Interviewer: The target is the DUF4176 domain-containing protein from Collinsella, possibly one domain of it: MIAKEDWLPVGSVVMVEGALRPLMVAGVMALDGKTNRYWDYVGVPYPEGRAGSDEGYFFDKGMVERLCQLGYLDDRGYAFQVFLEANTPAFERMRGEGRDADEGE

The starting nanobody, numbered sequentially, is: EVQLQESGGGLVQAGGSLRLSCAASGSLSASDLVGWYRQAPGKQREVVAVIAEFFPPGYVDSVKGRFTISRDNAKNTVYLQMNSLKPEDTAVYYCNVYNLVRAGDDEWGKGTLVTVSS

Backbone model:
């Protein structure tokens, strides 16, 4: 079972705080271009997926209320999970520095 | 497509060290994620360590602090330095590559056998 702090694989279906429908994880370490903010995940509505030109729904690990389905993991998926774990400190720095640096300059 | 050849396996006593090599037939790109994997008899293959150019290497918990993955671009070779070996590290070790931005075929070599005696 993947712990709450672990990265969910793409294809996982979750219930997220405030959402009216489940979201399927479509990306990780995602940048929202509108706010220039990094999020843990970007998702699309389940079951219709990406239905138009709209941007996805961004959320963090702490906002996940329930795991409905764990995404598919094979050798490549597990290798990517190890890569993500190694890069989490850099991602957290980028998330903080990008926001604080803009305000502090 | 890049083909990979594993070497460096052997028999070693617990507490010993080995260095595995993964020689690539062509240039590895910056978006290639090279991994070392292992498969013990009767078990599923599992990832051990991963490396991509310009990114920190990653390791599974069972080998952190004991194994080091590194890349030598001049030799088109990725290494796995295995220290403080334990009997549970006994497995056939494979290397494989996938490109982080392009889909590729999943081709596995024969691997290199590591046997750690107690």
């Amino acid at each position: 079972m993947i712990a709450k702090e672990d990265w969910l694989p793409v294809g996982s279906v979750v219930m997220v705080e405030g959402a009216l429908r489940p979201l399927m994880v479509a990306g990780v370490m995602a940048l929202d271009g509108k706010t220039n903010r990094y999020w843990d995940y970007v998702g699309v509505p389940y079951p219709e997926g990406r239905a138009g030109s709209d941007e996805g729904y961004f959320f963090d690990k702490g906002m996940v209320e329930r795991l409905c389905q764990l995404g598919y993991l094979d050798d490549r998926g597990y290798a990517f999970q190890v890569f993500l774990e190694a890069n989490t400190p850099a991602f957290e720095r980028m998330r903080g520095e990008g926001r604080d640096a803009d305000e502090g300059e | 497509e890049v083909q990979l050849q594993e070497s460096g396996g052997g028999l070693v006593q617990a507490g010993g060290s080995l260095r595995l090599s993964c020689a690539a037939s062509g240039s590895l790109s910056a978006s290639d994620l090279v991994g070392w994997y292992r498969q013990a008899p009767g078990k599923q293959r599992e990832v051990v360590a991963v490396i991509a150019e310009f990114f920190p290497p990653g390791y599974v918990d069972s080998v952190k602090g004991r194994f080091t993955i590194s890349r030598d671009n001049a030799k088109n070779t990725v290494y796995l330095q295995m220290n403080s070996l334990k009997p549970e590290d006994t497995a056939v070790y494979y290397c494989n590559v996938y490109n982080l931005v392009r889909a590729g075929d999943d081709e596995w070599g024969k691997g290199t056998l590591v046997t750690v005696s107690s």

Designer: Every structure and binding effect here is a computational prediction, not a measurement.

Interviewer: The first mutant is p.Asp106Gly in the binder's CDR3, where the aspartate forms a salt bridge with target Arg76. What does it do to binding?

Designer: Predicted binding is essentially unchanged, so the starting design remains the reference. Gly106 makes no lasting contact and binder Tyr98 loses a hydrogen bond, but neighbouring Asp105 takes over the salt bridge, probably compensating.

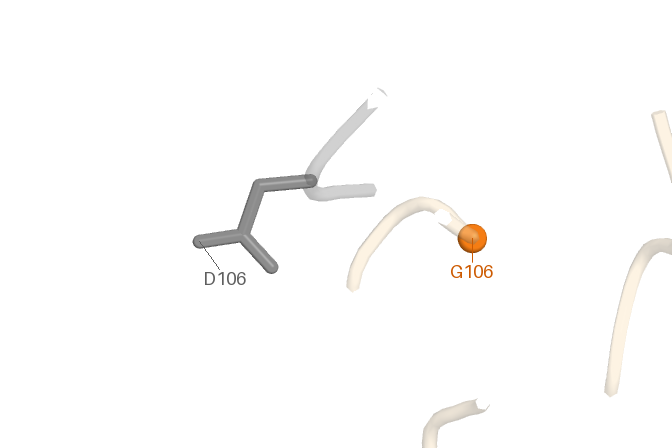
The p.Asp106Gly site, old binder overlaid on the new pose, with old side chains gray, new ones orange and target residues blue, though none is near enough here. Throughout, dashed lines are the polar contacts of just the one model drawn; the text counts only contacts that most of the models share.

Interviewer: In CDR3, p.Leu100Val shortens a leucine resting against target Phe80. Up, down or flat?

Designer: Down, in the prediction. Valine seems too short to reach Phe80, and although binder Leu33 picks up that ring, Tyr98 loses its hydrogen bond. Leucine stays.

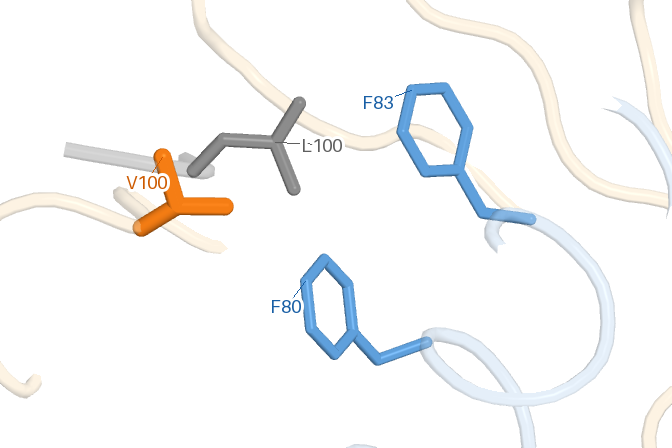
The p.Leu100Val site with target Phe80 and Phe83.

Interviewer: Take p.Ser31Asp in CDR1 with p.Ala52Val in CDR2. The serine has no steady contact, and the alanine grazes target Phe83. Is this mutant stickier?

Designer: Yes, it is predicted to be stickier, and it becomes the reference. Val52 settles against Phe83 as binder Leu33 leaves it, Asp31 stays out of contact, and binder Tyr37 gains a hydrogen bond to the backbone of target Asp75. Fuller hydrophobic packing is plausible, but neither replacement is tested alone.

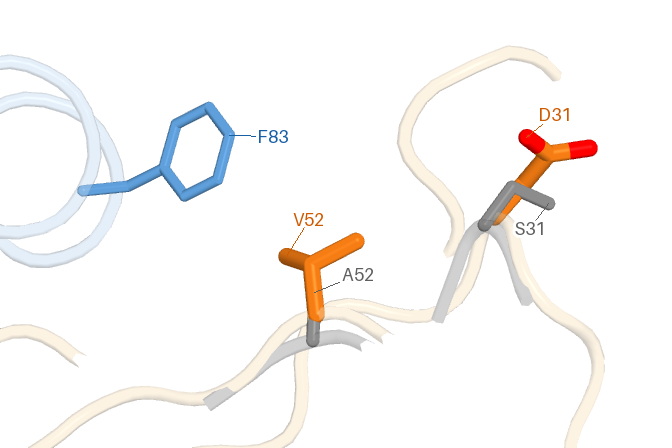
The p.Ser31Asp and p.Ala52Val replacements with target Phe83.

Interviewer: In CDR2, Pro57 brushes target Ala86, and Gly58 brushes Val82 and Ala86. Is p.Pro57Leu with p.Gly58Phe an improvement or a liability?

Designer: A large predicted liability, with no reliable docking arrangement, so both are dropped. The new bulk may crowd the target helix, or the loop may need the backbone shapes of proline and glycine.

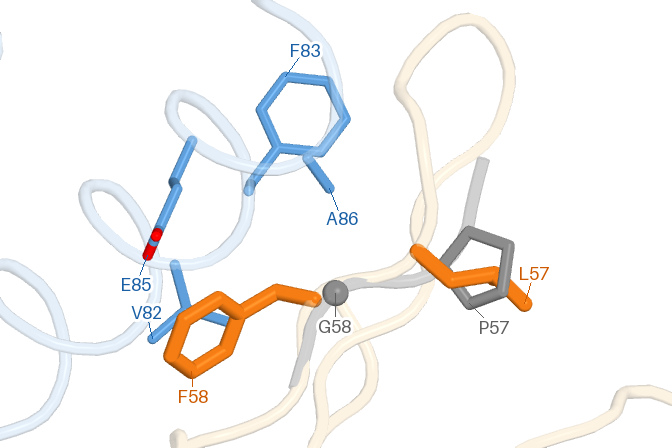
The p.Pro57Leu and p.Gly58Phe mutant overlaid on the earlier pose, with target Val82, Phe83, Glu85 and Ala86.

Interviewer: Does p.Tyr59Leu, at a CDR2 tyrosine that skims target Val82, damage binding?

Designer: It doesn't; modelled binding is stable. Leucine is just as marginal a contact, suggesting the position contributes little, though binder Val47 now meets Val82. The reference stands.

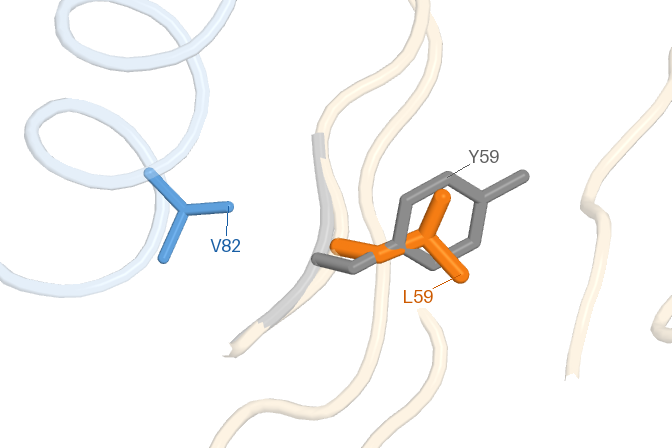
The p.Tyr59Leu site with target Val82.

Interviewer: Val50 in CDR2 nestles against target Ala79, Val82 and Phe83. Is p.Val50Met a better binder than the reference?

Designer: No, it is predicted to be far poorer, and no convincing pose emerges. This snug spot probably cannot hold methionine's longer chain. Valine stays.

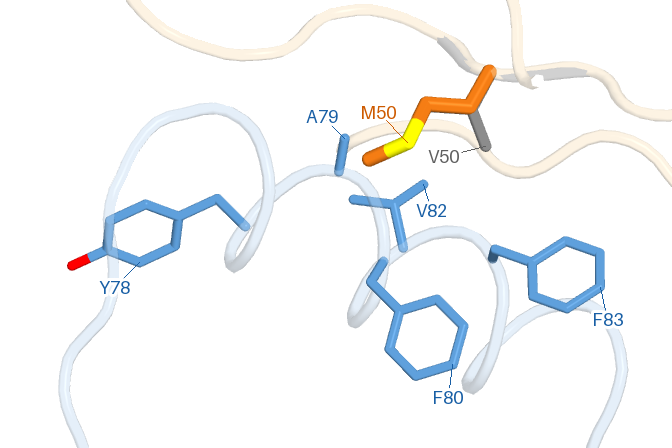
The p.Val50Met mutant overlaid on the earlier pose, with target Tyr78, Ala79, Phe80, Val82 and Phe83.

Interviewer: In CDR2, Phe55 lies against target Phe83 and Asn87, and Pro56 against Asn87. What do p.Phe55Leu and p.Pro56Met do together?

Designer: They leave predicted binding about the same and are not kept. Leu55 touches only Phe83, which binder Leu33 regains. Met56 reaches target Ala86, and its backbone hydrogen-bonds to Asn87. Gains and losses appear to cancel.

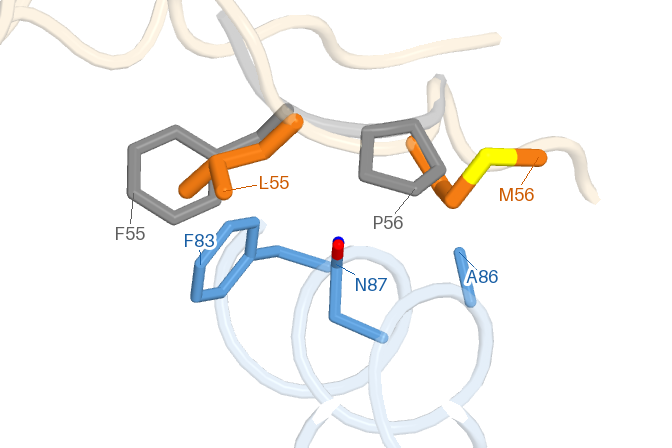
The p.Phe55Leu and p.Pro56Met replacements with target Phe83, Ala86 and Asn87.

Interviewer: And p.Phe55Leu alone, removing the ring beside Phe83 and Asn87: up, down or flat?

Designer: Flat, as computed, so the reference holds. Leucine gives up Asn87 but keeps Phe83, and binder Leu33 again joins it there. A nonaromatic hydrophobe seems sufficient.

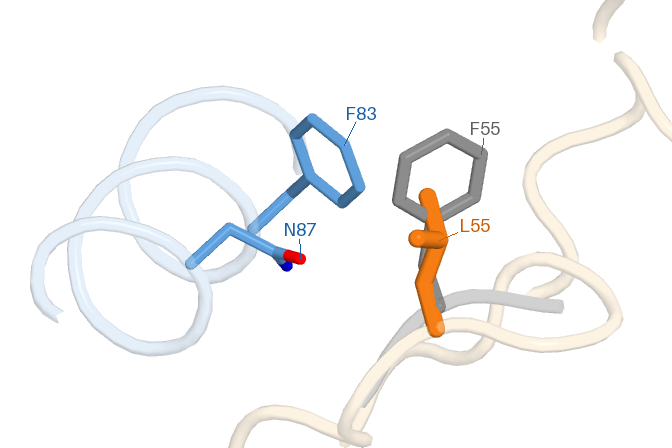
The p.Phe55Leu site with target Phe83 and Asn87.

Interviewer: Does p.Gly58Ser, at the glycine just touching target Val82 and Ala86, make the binder stickier?

Designer: No, it is predicted to be much less sticky, without a trustworthy pose. Even a small side chain is disruptive, suggesting a lack of room or a backbone turn that needs glycine. That could also explain the earlier mutant containing Phe58. Glycine stays.

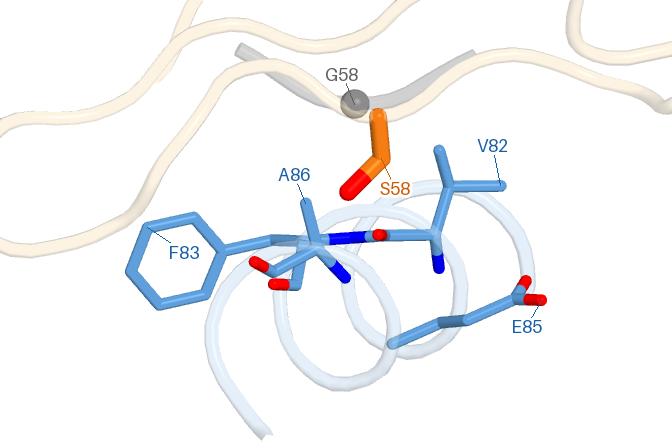
The p.Gly58Ser mutant overlaid on the earlier pose, with target Val82, Phe83, Glu85 and Ala86.

Interviewer: Ala30 in CDR1 has no stable contact with the target. Is p.Ala30Ser an improvement or a liability?

Designer: Neither; it is predicted to be neutral and is left out. Serine is also off the interface, so its hydroxyl presumably finds no partner on the target.

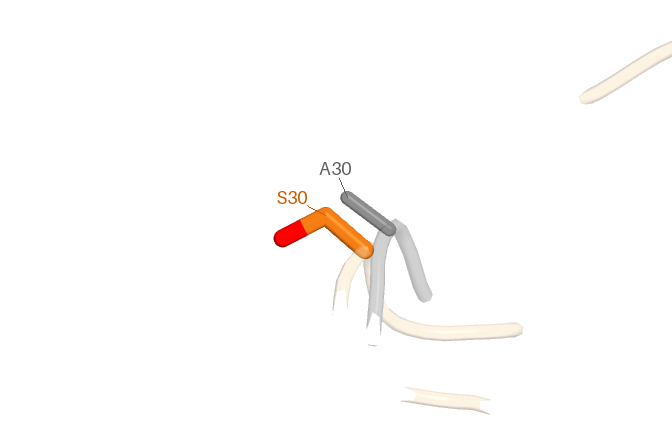
The p.Ala30Ser site, with no target residue near enough to draw.

Interviewer: Tyr98 in CDR3 leans on target Arg76 and hydrogen-bonds to its backbone. Does p.Tyr98Phe damage binding?

Designer: It doesn't; predicted binding improves, and this becomes the reference. Phenylalanine keeps the packing without the hydrogen bond, while binder Tyr37 trades its bond to target Asp75 for contact with Ala79. The hydroxyl may have cost more to strip of water than its bond repaid.

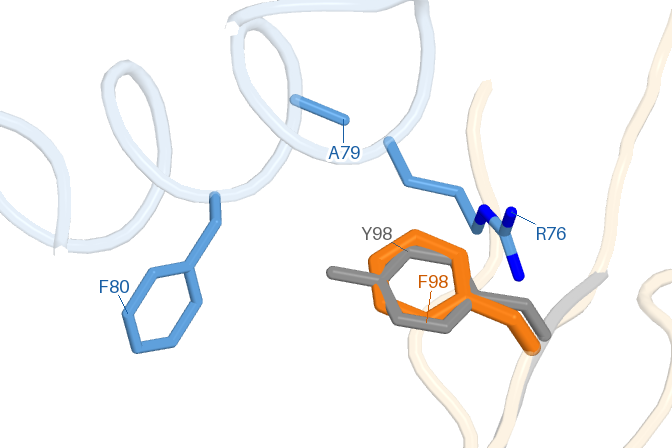
The p.Tyr98Phe site with target Arg76, Ala79 and Phe80.

Interviewer: With Phe98 in place, Phe55 still meets target Phe83 and Asn87. Does p.Phe55Leu beat this reference?

Designer: No, they are predicted to be on par, so Phe55 remains. Leucine again keeps only Phe83, apparently the contact that matters more. Binder Asp106 also stops packing against target Arg76.

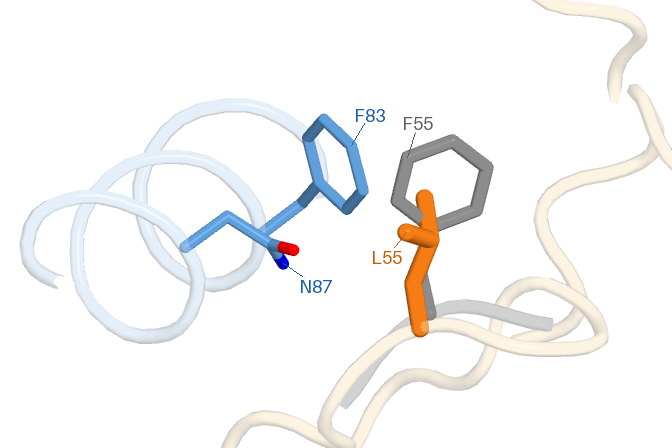
The p.Phe55Leu replacement with target Phe83 and Asn87.

Interviewer: Leu33 in CDR1 now spans target Ala79, Phe80 and Phe83. What does p.Leu33Val do?

Designer: It impairs predicted binding and is dropped. Valine loses that whole patch, probably for lack of reach, and a new contact between binder Val47 and target Val82 does not make up for it.

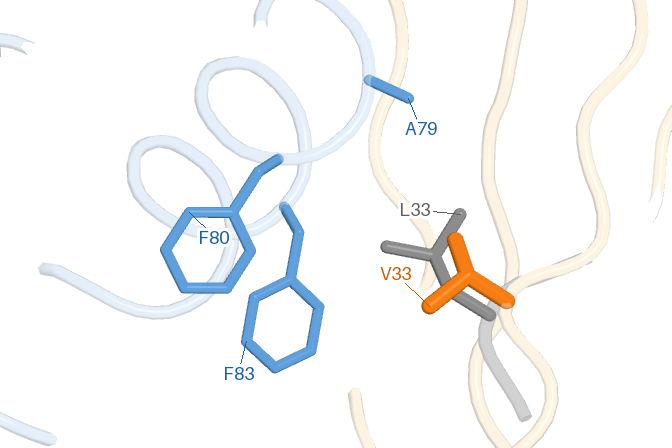
The p.Leu33Val site with target Ala79, Phe80 and Phe83.

Interviewer: Now p.Phe55Ile, beside target Phe83 and Asn87, comes with p.Gly104Tyr, at a CDR3 glycine grazing target Arg76. Up, down or flat?

Designer: Sharply down in the prediction, so neither is kept. Ile55 retains both partners, and Tyr104 finds no steady one. Binder Leu33 loses Ala79 and Phe80, and Pro56 stops packing against Asn87. Either replacement could be unsettling the loops; the contacts don't tell us which.

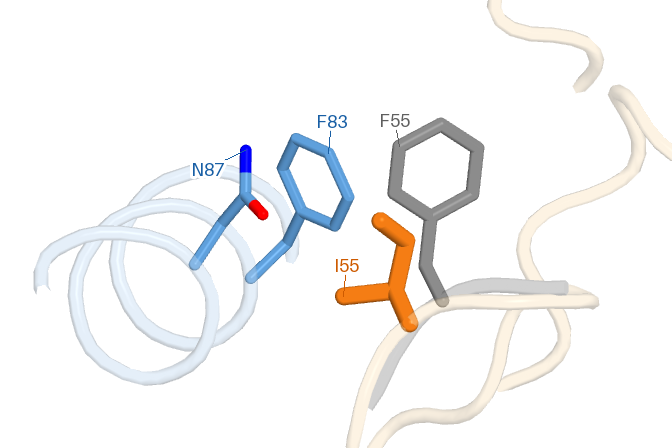
The p.Phe55Ile site with target Phe83 and Asn87.

Interviewer: Phe98 sits against target Arg76. Is p.Phe98Met stickier?

Designer: No, less sticky by prediction, so phenylalanine stays. Methionine still touches Arg76, but binder Leu33 loses target Ala79. A flexible chain may support the arginine less well than a flat ring.

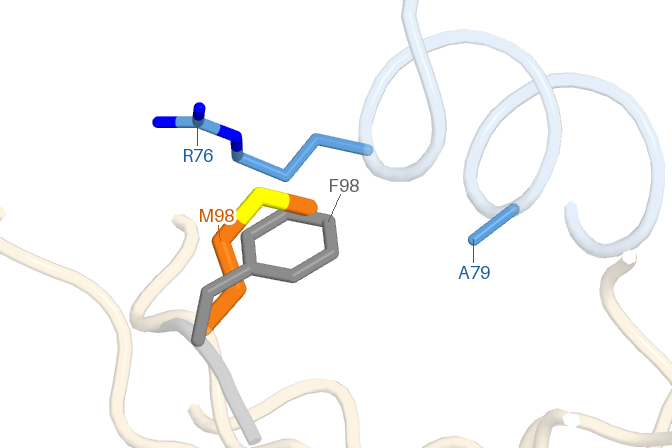
The p.Phe98Met site with target Arg76 and Ala79.

Interviewer: Is p.Phe98Trp, enlarging that ring against Arg76, an improvement or a liability?

Designer: Neither; it is predicted to be neutral and is not adopted. Tryptophan keeps Arg76 and adds target Phe80, but binder Leu33 loses Ala79 and Phe80. Binder Tyr37 swaps Ala79 for its hydrogen bond to Asp75. The larger ring seems merely to redistribute contacts.

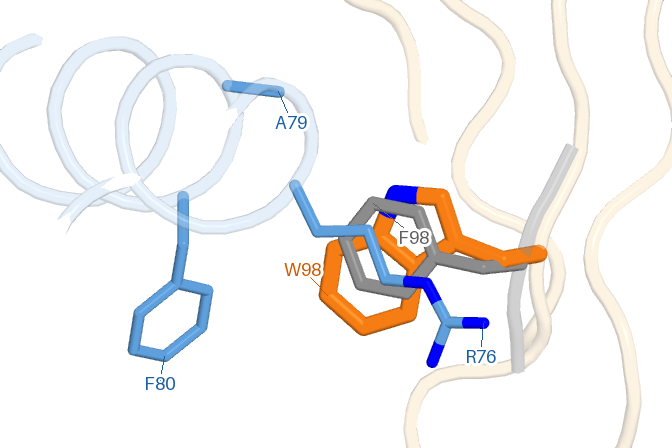
The p.Phe98Trp site with target Arg76, Ala79 and Phe80.

Interviewer: Which design is best overall?

Designer: The one carrying p.Ser31Asp, p.Ala52Val and p.Tyr98Phe. It is predicted to bind far better than the starting design, with moderate confidence in the interface. Its sequence is: EVQLQESGGGLVQAGGSLRLSCAASGSLSADDLVGWYRQAPGKQREVVAVIVEFFPPGYVDSVKGRFTISRDNAKNTVYLQMNSLKPEDTAVYYCNVFNLVRAGDDEWGKGTLVTVSS

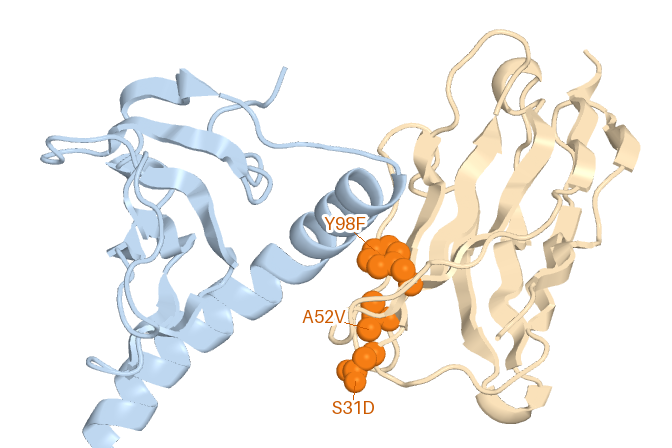
The final complex, with target pale blue, binder pale orange and side chains differing from the start as orange spheres.

Interviewer: What does this target want from a binder?

Designer: The predictions favor closely fitted hydrophobic cover for the helical surface from target Asp75 to Asn87. Binder Leu33 and Leu100 supply the reach to Phe80, while Val50 and Val52 fit against Phe83. Position 55 accepts phenylalanine or leucine. Against target Arg76, position 98 does best with phenylalanine or tryptophan, ahead of tyrosine or methionine.

The binder's framework contributes too, though it is never varied: Arg45 forms a salt bridge with target Asp75, Tyr37 and Trp108 press against that residue, and Val47 covers Tyr78 and Ala79.

The predictions argue against shortening the binder's leucines at 33 and 100, lengthening Val50, replacing Gly58, or combining Ile55 with Tyr104.